Nanobody variants against a Bacteroidota plasmid stabilization protein

The target was a plasmid stabilization protein from Bacteroidota, possibly a single domain of it.

Target sequence: MVTNNIEIVWTKPAQNQLREIYKYISKESIQNATRVINDLTHAVANIANHPEKHKIDQYKTDNDGTYRASEKHHFRVSYRNENQIIRILRIRHTKMNP

Starting nanobody, numbered sequentially: AVQLQASGGGFVQPGGSLRLSCAASGFTSIIHAVGWFRQAPGKEREFVSAIDRFLELAYYADSVKGRFTISRDNSKNTVYLQMNSLRAEDTATYYCAASHDVIASSVEEYDYWGQGTQVTVSS

Co-folded model of the target and the binder:
Amino acid sequence: MVTNNIEIVWTKPAQNQLREIYKYISKESIQNATRVINDLTHAVANIANHPEKHKIDQYKTDNDGTYRASEKHHFRVSYRNENQIIRILRIRHTKMNP
Amino acid sequence: AVQLQASGGGFVQPGGSLRLSCAASGFTSIIHAVGWFRQAPGKEREFVSAIDRFLELAYYADSVKGRFTISRDNSKNTVYLQMNSLRAEDTATYYCAASHDVIASSVEEYDYWGQGTQVTVSS
């Protein structure tokens, strides 16, 4: 695995949302909750390798091109790429409000 | 790059206690689980305990449950393993490791490894 030394900052809302996703899925399957959480955090790490690879977040008002989103396991990870810092802003189920 | 520095090993009598430390440095924003593995001579490296960055979950191998406690201090990027009620079978080289995954308990799931620290439990 290769990283580009781009710093990833998990905002408090994103951390809370990750925890809530784990708790929700765990009610039915700890094994599936584990897989989803690990896949989501791995997808976040991959954002650091290619931060401009994902689509601009069409749901962000006044987007100057630094707000982007990536989807995995029916969850959308919203982030901002600015000055070699990736800020993870939100993780929401794709059937919920973005 | 991520560097892990393990410390705190030593000699102790059965029933005694030791506290291991694993200090992480470098580009630590990409690691989530930090865990301990151990390897006795002639045996395979085995999982001992791990703790993650986000879920606040600590998990343990069955052989150490109730005797070992893993904890973390995020302000110091350090994970601790408090080892109580030590037994001769706990004698091993202990390795600190870190993973890009939040939940990981196998050697293959860990991406970065520190140098080992020796724990010897004998009379």
């Amino acid at each position: 695995m290769v990283t580009n030394n781009i710093e990833i900052v998990w905002t408090k809302p994103a951390q809370n949302q990750l925890r809530e996703i784990y708790k929700y899925i765990s009610k039915e399957s700890i094994q599936n909750a584990t897989r989803v959480i690990n896949d989501l955090t791995h997808a976040v790490a991959n954002i650091a390798n290619h931060p401009e690879k994902h689509k601009i977040d069409q749901y962000k008002t006044d987007n100057d091109g630094t707000y982007r989103a990536s989807e995995k396991h029916h969850f959308r990870v919203s982030y901002r790429n600015e000055n070699q810092i990736i800020r993870i802003l939100r993780i929401r189920h794709t059937k919920m409000n973005p | 790059a991520v560097q892990l520095q393990a410390s705190g090993g030593g000699f102790v009598q059965p029933g005694g206690s030791l506290r291991l430390s694993c200090a992480a440095s470098g580009f630590t924003s990409i690691i989530h689980a930090v865990g301990w593995f151990r390897q006795a001579p002639g045996k395979e490296r085995e999982f001992v305990s791990a703790i993650d960055r986000f879920l606040e979950l600590a998990y343990y191998a069955d052989s150490v449950k109730g005797r070992f406690t893993i904890s973390r201090d995020n302000s110091k990027n350090t994970v601790y393993l408090q080892m109580n009620s030590l037994r001769a079978e706990d004698t091993a080289t202990y390795y600190c490791a870190a993973s890009h995954d939040v939940i990981a308990s196998s050697v293959e799931e860990y991406d970065y490894w520190g140098q080992g620290t020796q724990v010897t439990v004998s009379s």

Every structure and every effect on binding described here was predicted by computation, and none was measured.

The first trial, D101→Y in the binder's CDR3, left predicted binding about the same. Aspartate had rested against target N38. Tyrosine kept that contact and reached target H42, while binder H32 met target T41. The extra contacts brought no clear benefit, so the starting design remained the current lead.

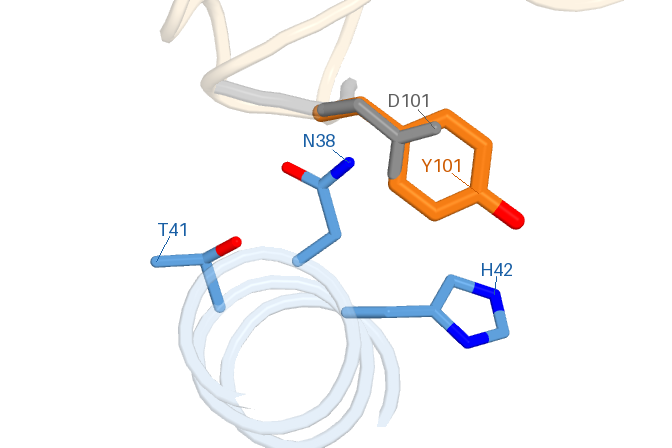
D101→Y beside target N38, T41 and H42, with the old side chain gray, the new one orange and target residues blue. Dashes in these pictures mark polar contacts in a single prediction; some don't hold up in repeat predictions, and the text doesn't count them.

In CDR1, I30→E made little difference to the calculation. Isoleucine had no consistent partner on the target, and glutamate only grazed target A45. With little lost or gained, the mutation was not kept.

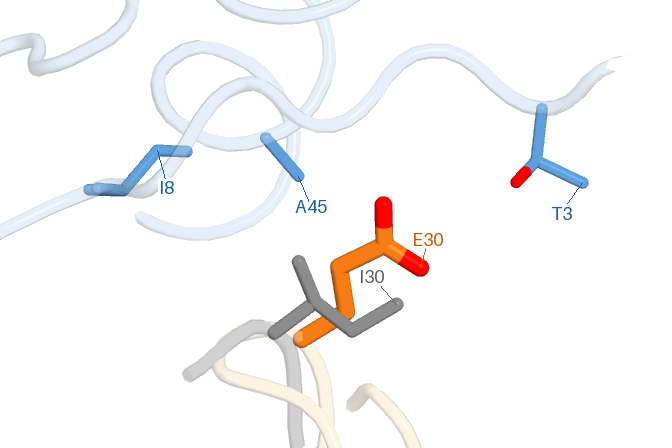
I30→E with target T3, I8 and A45.

F54→L, in CDR2, gave a better predicted binder. Both side chains lay against target W10, Q15 and L18, with a backbone hydrogen bond to target R19, but the neighboring binder L55 now also reached target L18. The smaller hydrophobic residue may have let the loop settle more closely against the helix. This variant became the current lead.

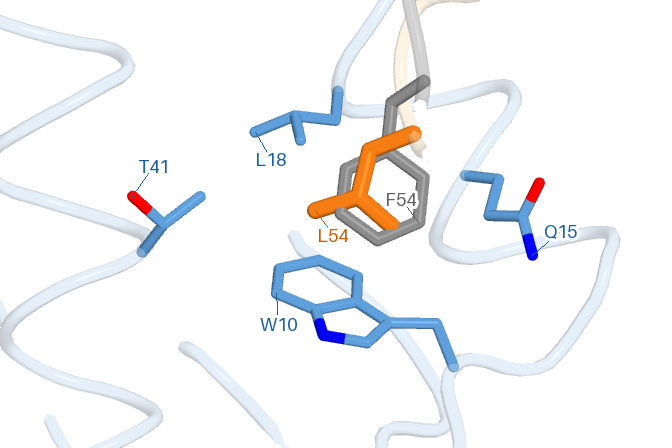
F54→L with target W10, Q15, L18 and T41.

At the same position, L54→Q was strongly disfavored by the calculation. Leucine had fitted against target W10, Q15 and L18, whereas the glutamine variant could not be placed reliably on the target. A polar amide was probably costly to bury in this largely nonpolar patch, and leucine stayed.

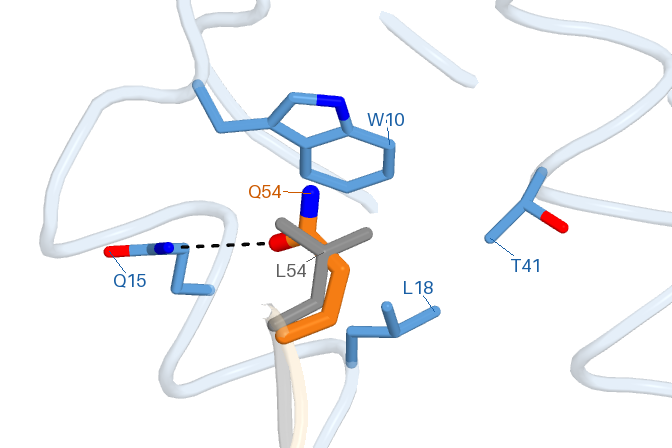
L54→Q with target W10, Q15, L18 and T41.

The CDR3 mutation I103→H came out about level with the current lead and was not adopted. Isoleucine had touched target Y22 and T34 and made a backbone hydrogen bond to target N38. Of these, histidine kept only T34, adding the target's own I30, while binder V102 lost target T41. The new contacts, including binder H32 with target T41, may have offset the losses.

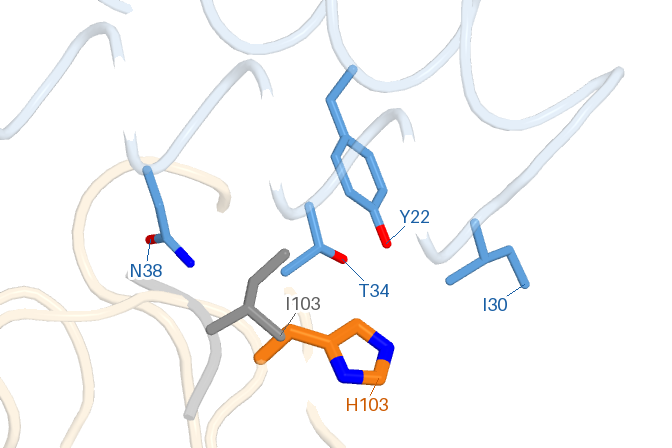
I103→H with target Y22, I30, T34 and N38.

H100→D, also in CDR3, produced a poorer predicted binder. Histidine had leaned on target M1, but aspartate found no lasting partner. A salt bridge appeared between binder E56 and target K12, apparently too little to make up for the lost contact or the added negative charge. Histidine was retained.

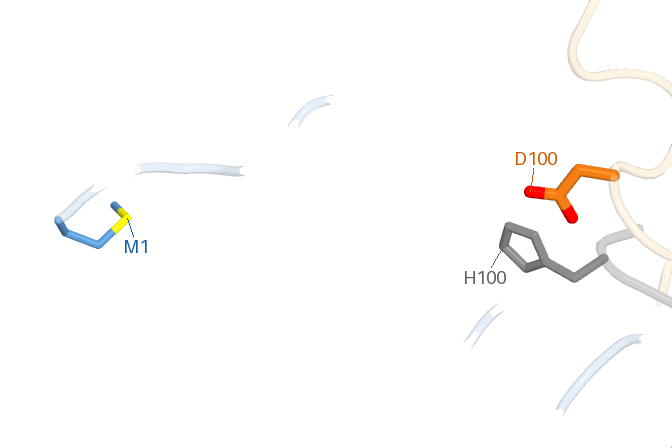
H100→D with target M1.

Back in CDR1, the calculation favored I30→W. In the current lead, isoleucine had touched only target V2, while tryptophan spread across target V2, I8, A45 and A48. Binder S29 also came to rest on target I8 and hydrogen-bonded to its backbone. The broad indole ring plausibly covered a nonpolar surface that neither isoleucine nor glutamate could span. W30 was carried forward alongside L54.

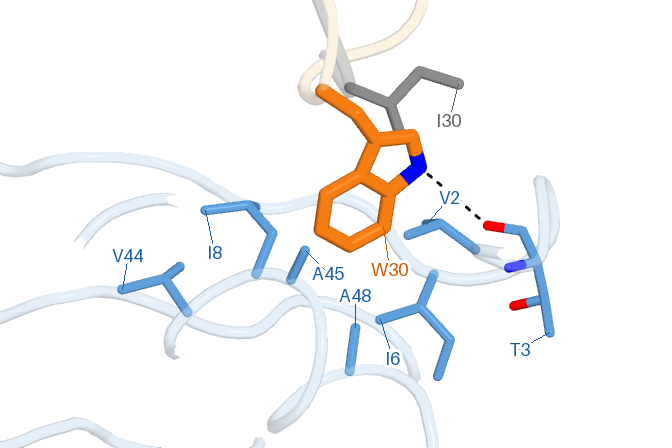
I30→W with target V2, T3, I6, I8, V44, A45 and A48.

Next door, S29→D was disfavored. Aspartate preserved both of serine's interactions with target I8, the packing and the hydrogen bond to its backbone, but placed a negative charge near target E7. Repulsion between the two carboxylates was the likely cost, and serine stayed.

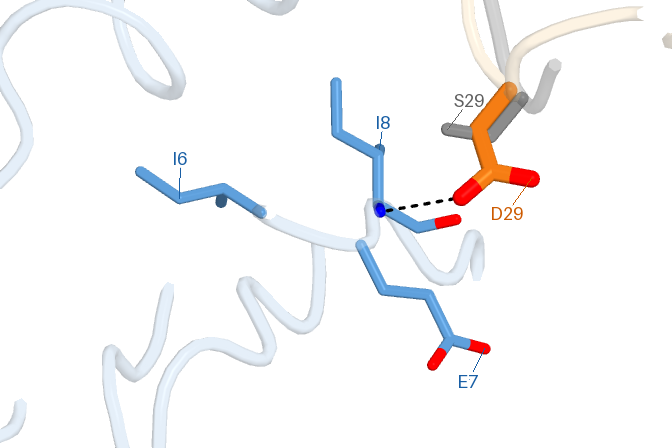
S29→D with target I6, E7 and I8.

With L55→E in CDR2, the nanobody was a far poorer predicted binder. Leucine had lain against target L18 and R19, and no dependable complex emerged for glutamate. Although a nearby arginine might seem to invite an acid, the result suggested that nonpolar contact mattered more here. The mutation was dropped.

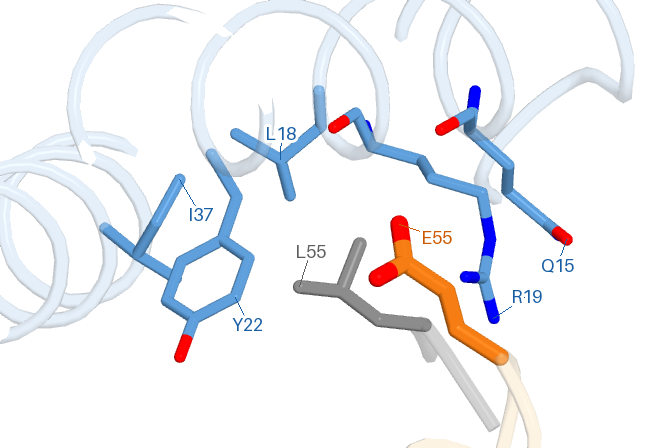
L55→E, laid onto the earlier design's pose, with target Q15, L18, R19, Y22 and I37.

D101→K in CDR3 yielded a better predicted binder. In the current lead, aspartate had touched target N38 and hydrogen-bonded to target H42. Lysine kept only N38, and binder W30 lost target A48, so the contacts did not explain the gain. Since uncharged tyrosine had changed little, albeit in an earlier background, the positive charge itself may have helped. K101 joined W30 and L54 in the current lead.

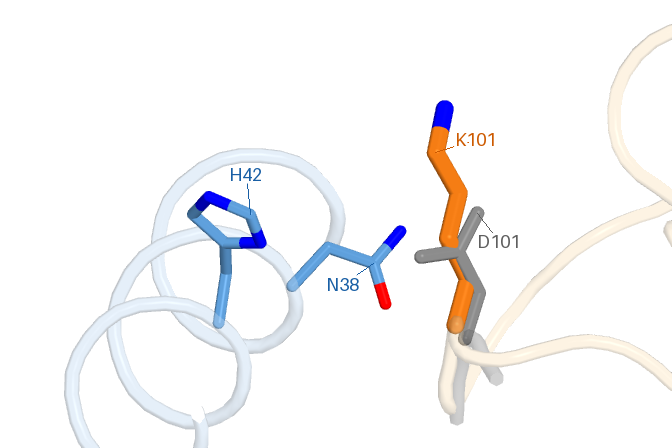
D101→K with target N38 and H42.

The calculation disfavored L54→M in CDR2. Methionine met the same target residues as leucine, W10, Q15 and L18, and binder L55 gained target Y22, so no lost contact accounted for the decline. Perhaps the branched leucine fitted better than a longer, more flexible chain. The current lead was unchanged.

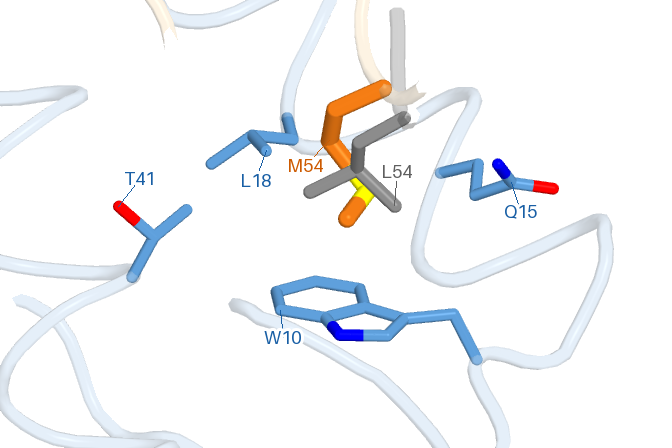
L54→M with target W10, Q15, L18 and T41.

One residue along, L55→F made a poorer predicted binder and was set aside. Phenylalanine contacted target L18 and R19 just as leucine had. The contacts left the cause open, though a bulky, flat ring may have matched this stretch of helix less well.

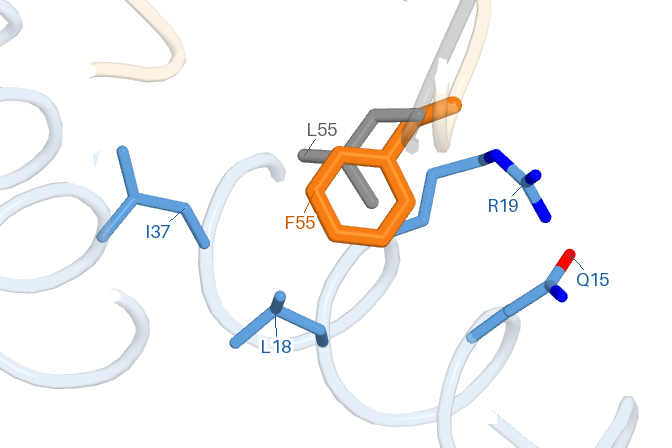
L55→F with target Q15, L18, R19 and I37.

L54→F, which restored the starting residue, was strongly disfavored. The ring kept target W10, Q15 and L18, and a backbone hydrogen bond to target R19 was added, as were contacts from binder W30 to target M1 and A48. Binder L55, however, exchanged target L18 for Y22. The earlier F54→L trial had also linked leucine at 54 with that L18 contact, suggesting that phenylalanine displaced its neighbor. Leucine was kept.

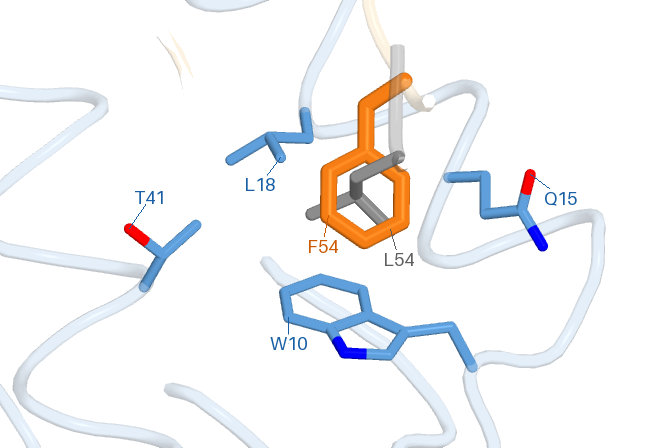
L54→F with target W10, Q15, L18 and T41.

Elsewhere in CDR2, E56→D was essentially neutral in the calculation. Neither acid held a consistent contact with the target, so shortening the side chain while keeping its charge probably disturbed little. Glutamate remained.

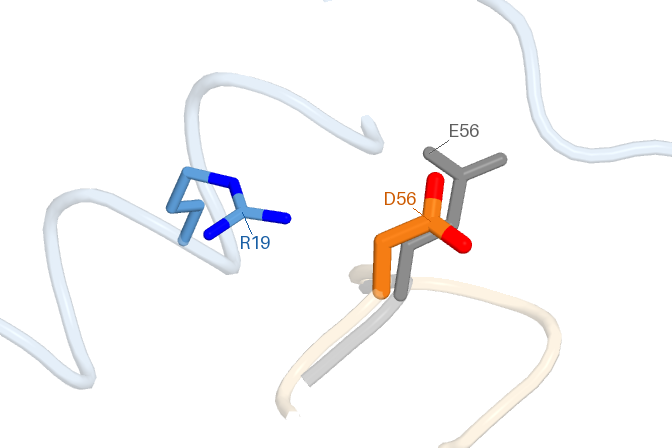
E56→D with target R19.

I103→T in CDR3 gave a much poorer predicted binder. Threonine still touched target Y22 but lost target T34 and the backbone hydrogen bond to target N38, and binder V102 parted from target T41. New contacts in CDR1 and CDR2 did not compensate. The smaller, more polar side chain seemed unable to hold CDR3 against the helix, and it was not kept.

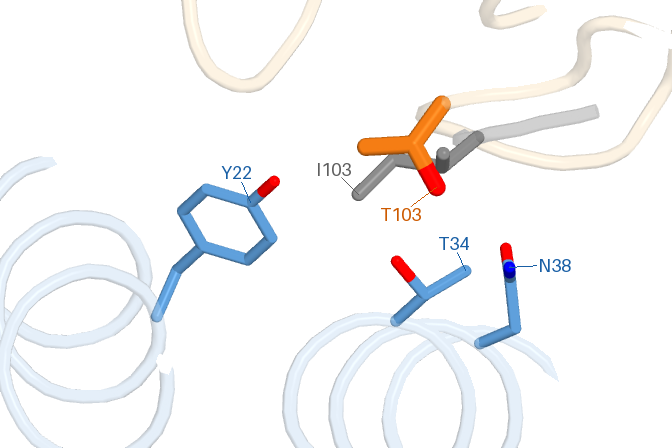
I103→T with target Y22, T34 and N38.

I103→L was disfavored too, though less severely. Leucine likewise kept target Y22 while losing T34 and the bond to N38, and binder K101 also left target N38, despite gains by binder W30 and L54. Because leucine and isoleucine are isomers, shape was the probable cause. Histidine, the only tolerated replacement, was also the only one to retain target T34.

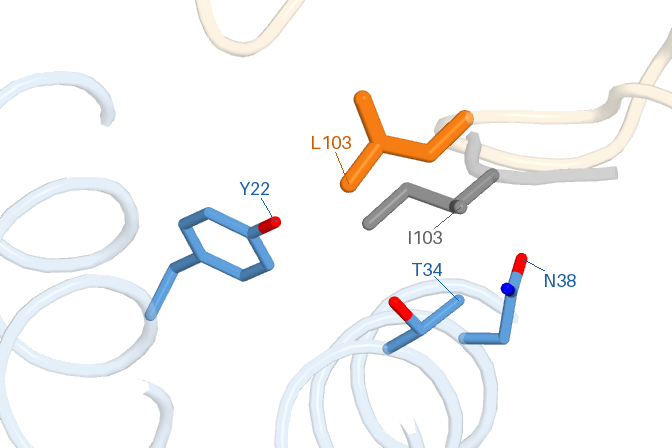
I103→L with target Y22, T34 and N38.

The best design of the series carried I30→W, F54→L and D101→K. It was a far better predicted binder than the starting nanobody, and its interface was modelled with moderate confidence.

Final sequence: AVQLQASGGGFVQPGGSLRLSCAASGFTSWIHAVGWFRQAPGKEREFVSAIDRLLELAYYADSVKGRFTISRDNSKNTVYLQMNSLRAEDTATYYCAASHKVIASSVEEYDYWGQGTQVTVSS

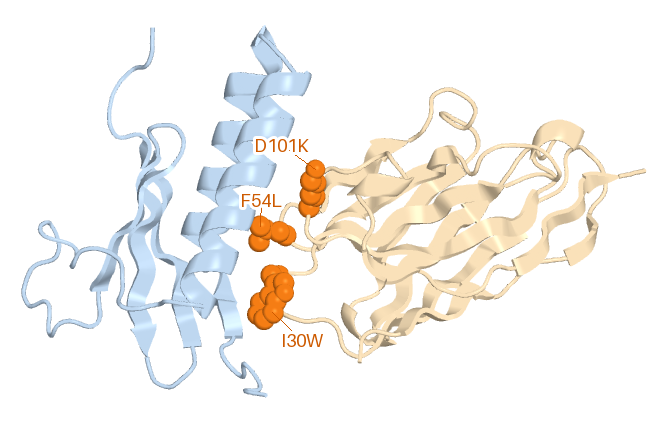
The whole final complex, with the target pale blue, the binder pale orange and the side chains that differ from the start as orange spheres.

Overall, the predictions favored well-fitted nonpolar side chains across all three binder loops. In CDR2, leucine was preferred at 54, against target W10, Q15 and L18, and at 55, against target L18 and R19. In CDR1, they favored a large aromatic residue at 30, over target I8 and A45, beside a neutral serine at 29 bonded to the target backbone. In CDR3, they favored lysine at 101 and a residue at 103 able to reach target T34, as isoleucine did. Binder L57, on target Y22, and V102, on target I37, N38 and T41, completed the interface but were never varied.

The predictions argued most strongly against glutamine or phenylalanine at binder position 54, glutamate at 55 and threonine at 103. They also disfavored aspartate at 29 or 100, and even the conservative swaps to methionine at 54, phenylalanine at 55 and leucine at 103. Hydrophobicity or extra contacts alone did not make a better predicted binder, and the shape of each side chain appeared to matter as well.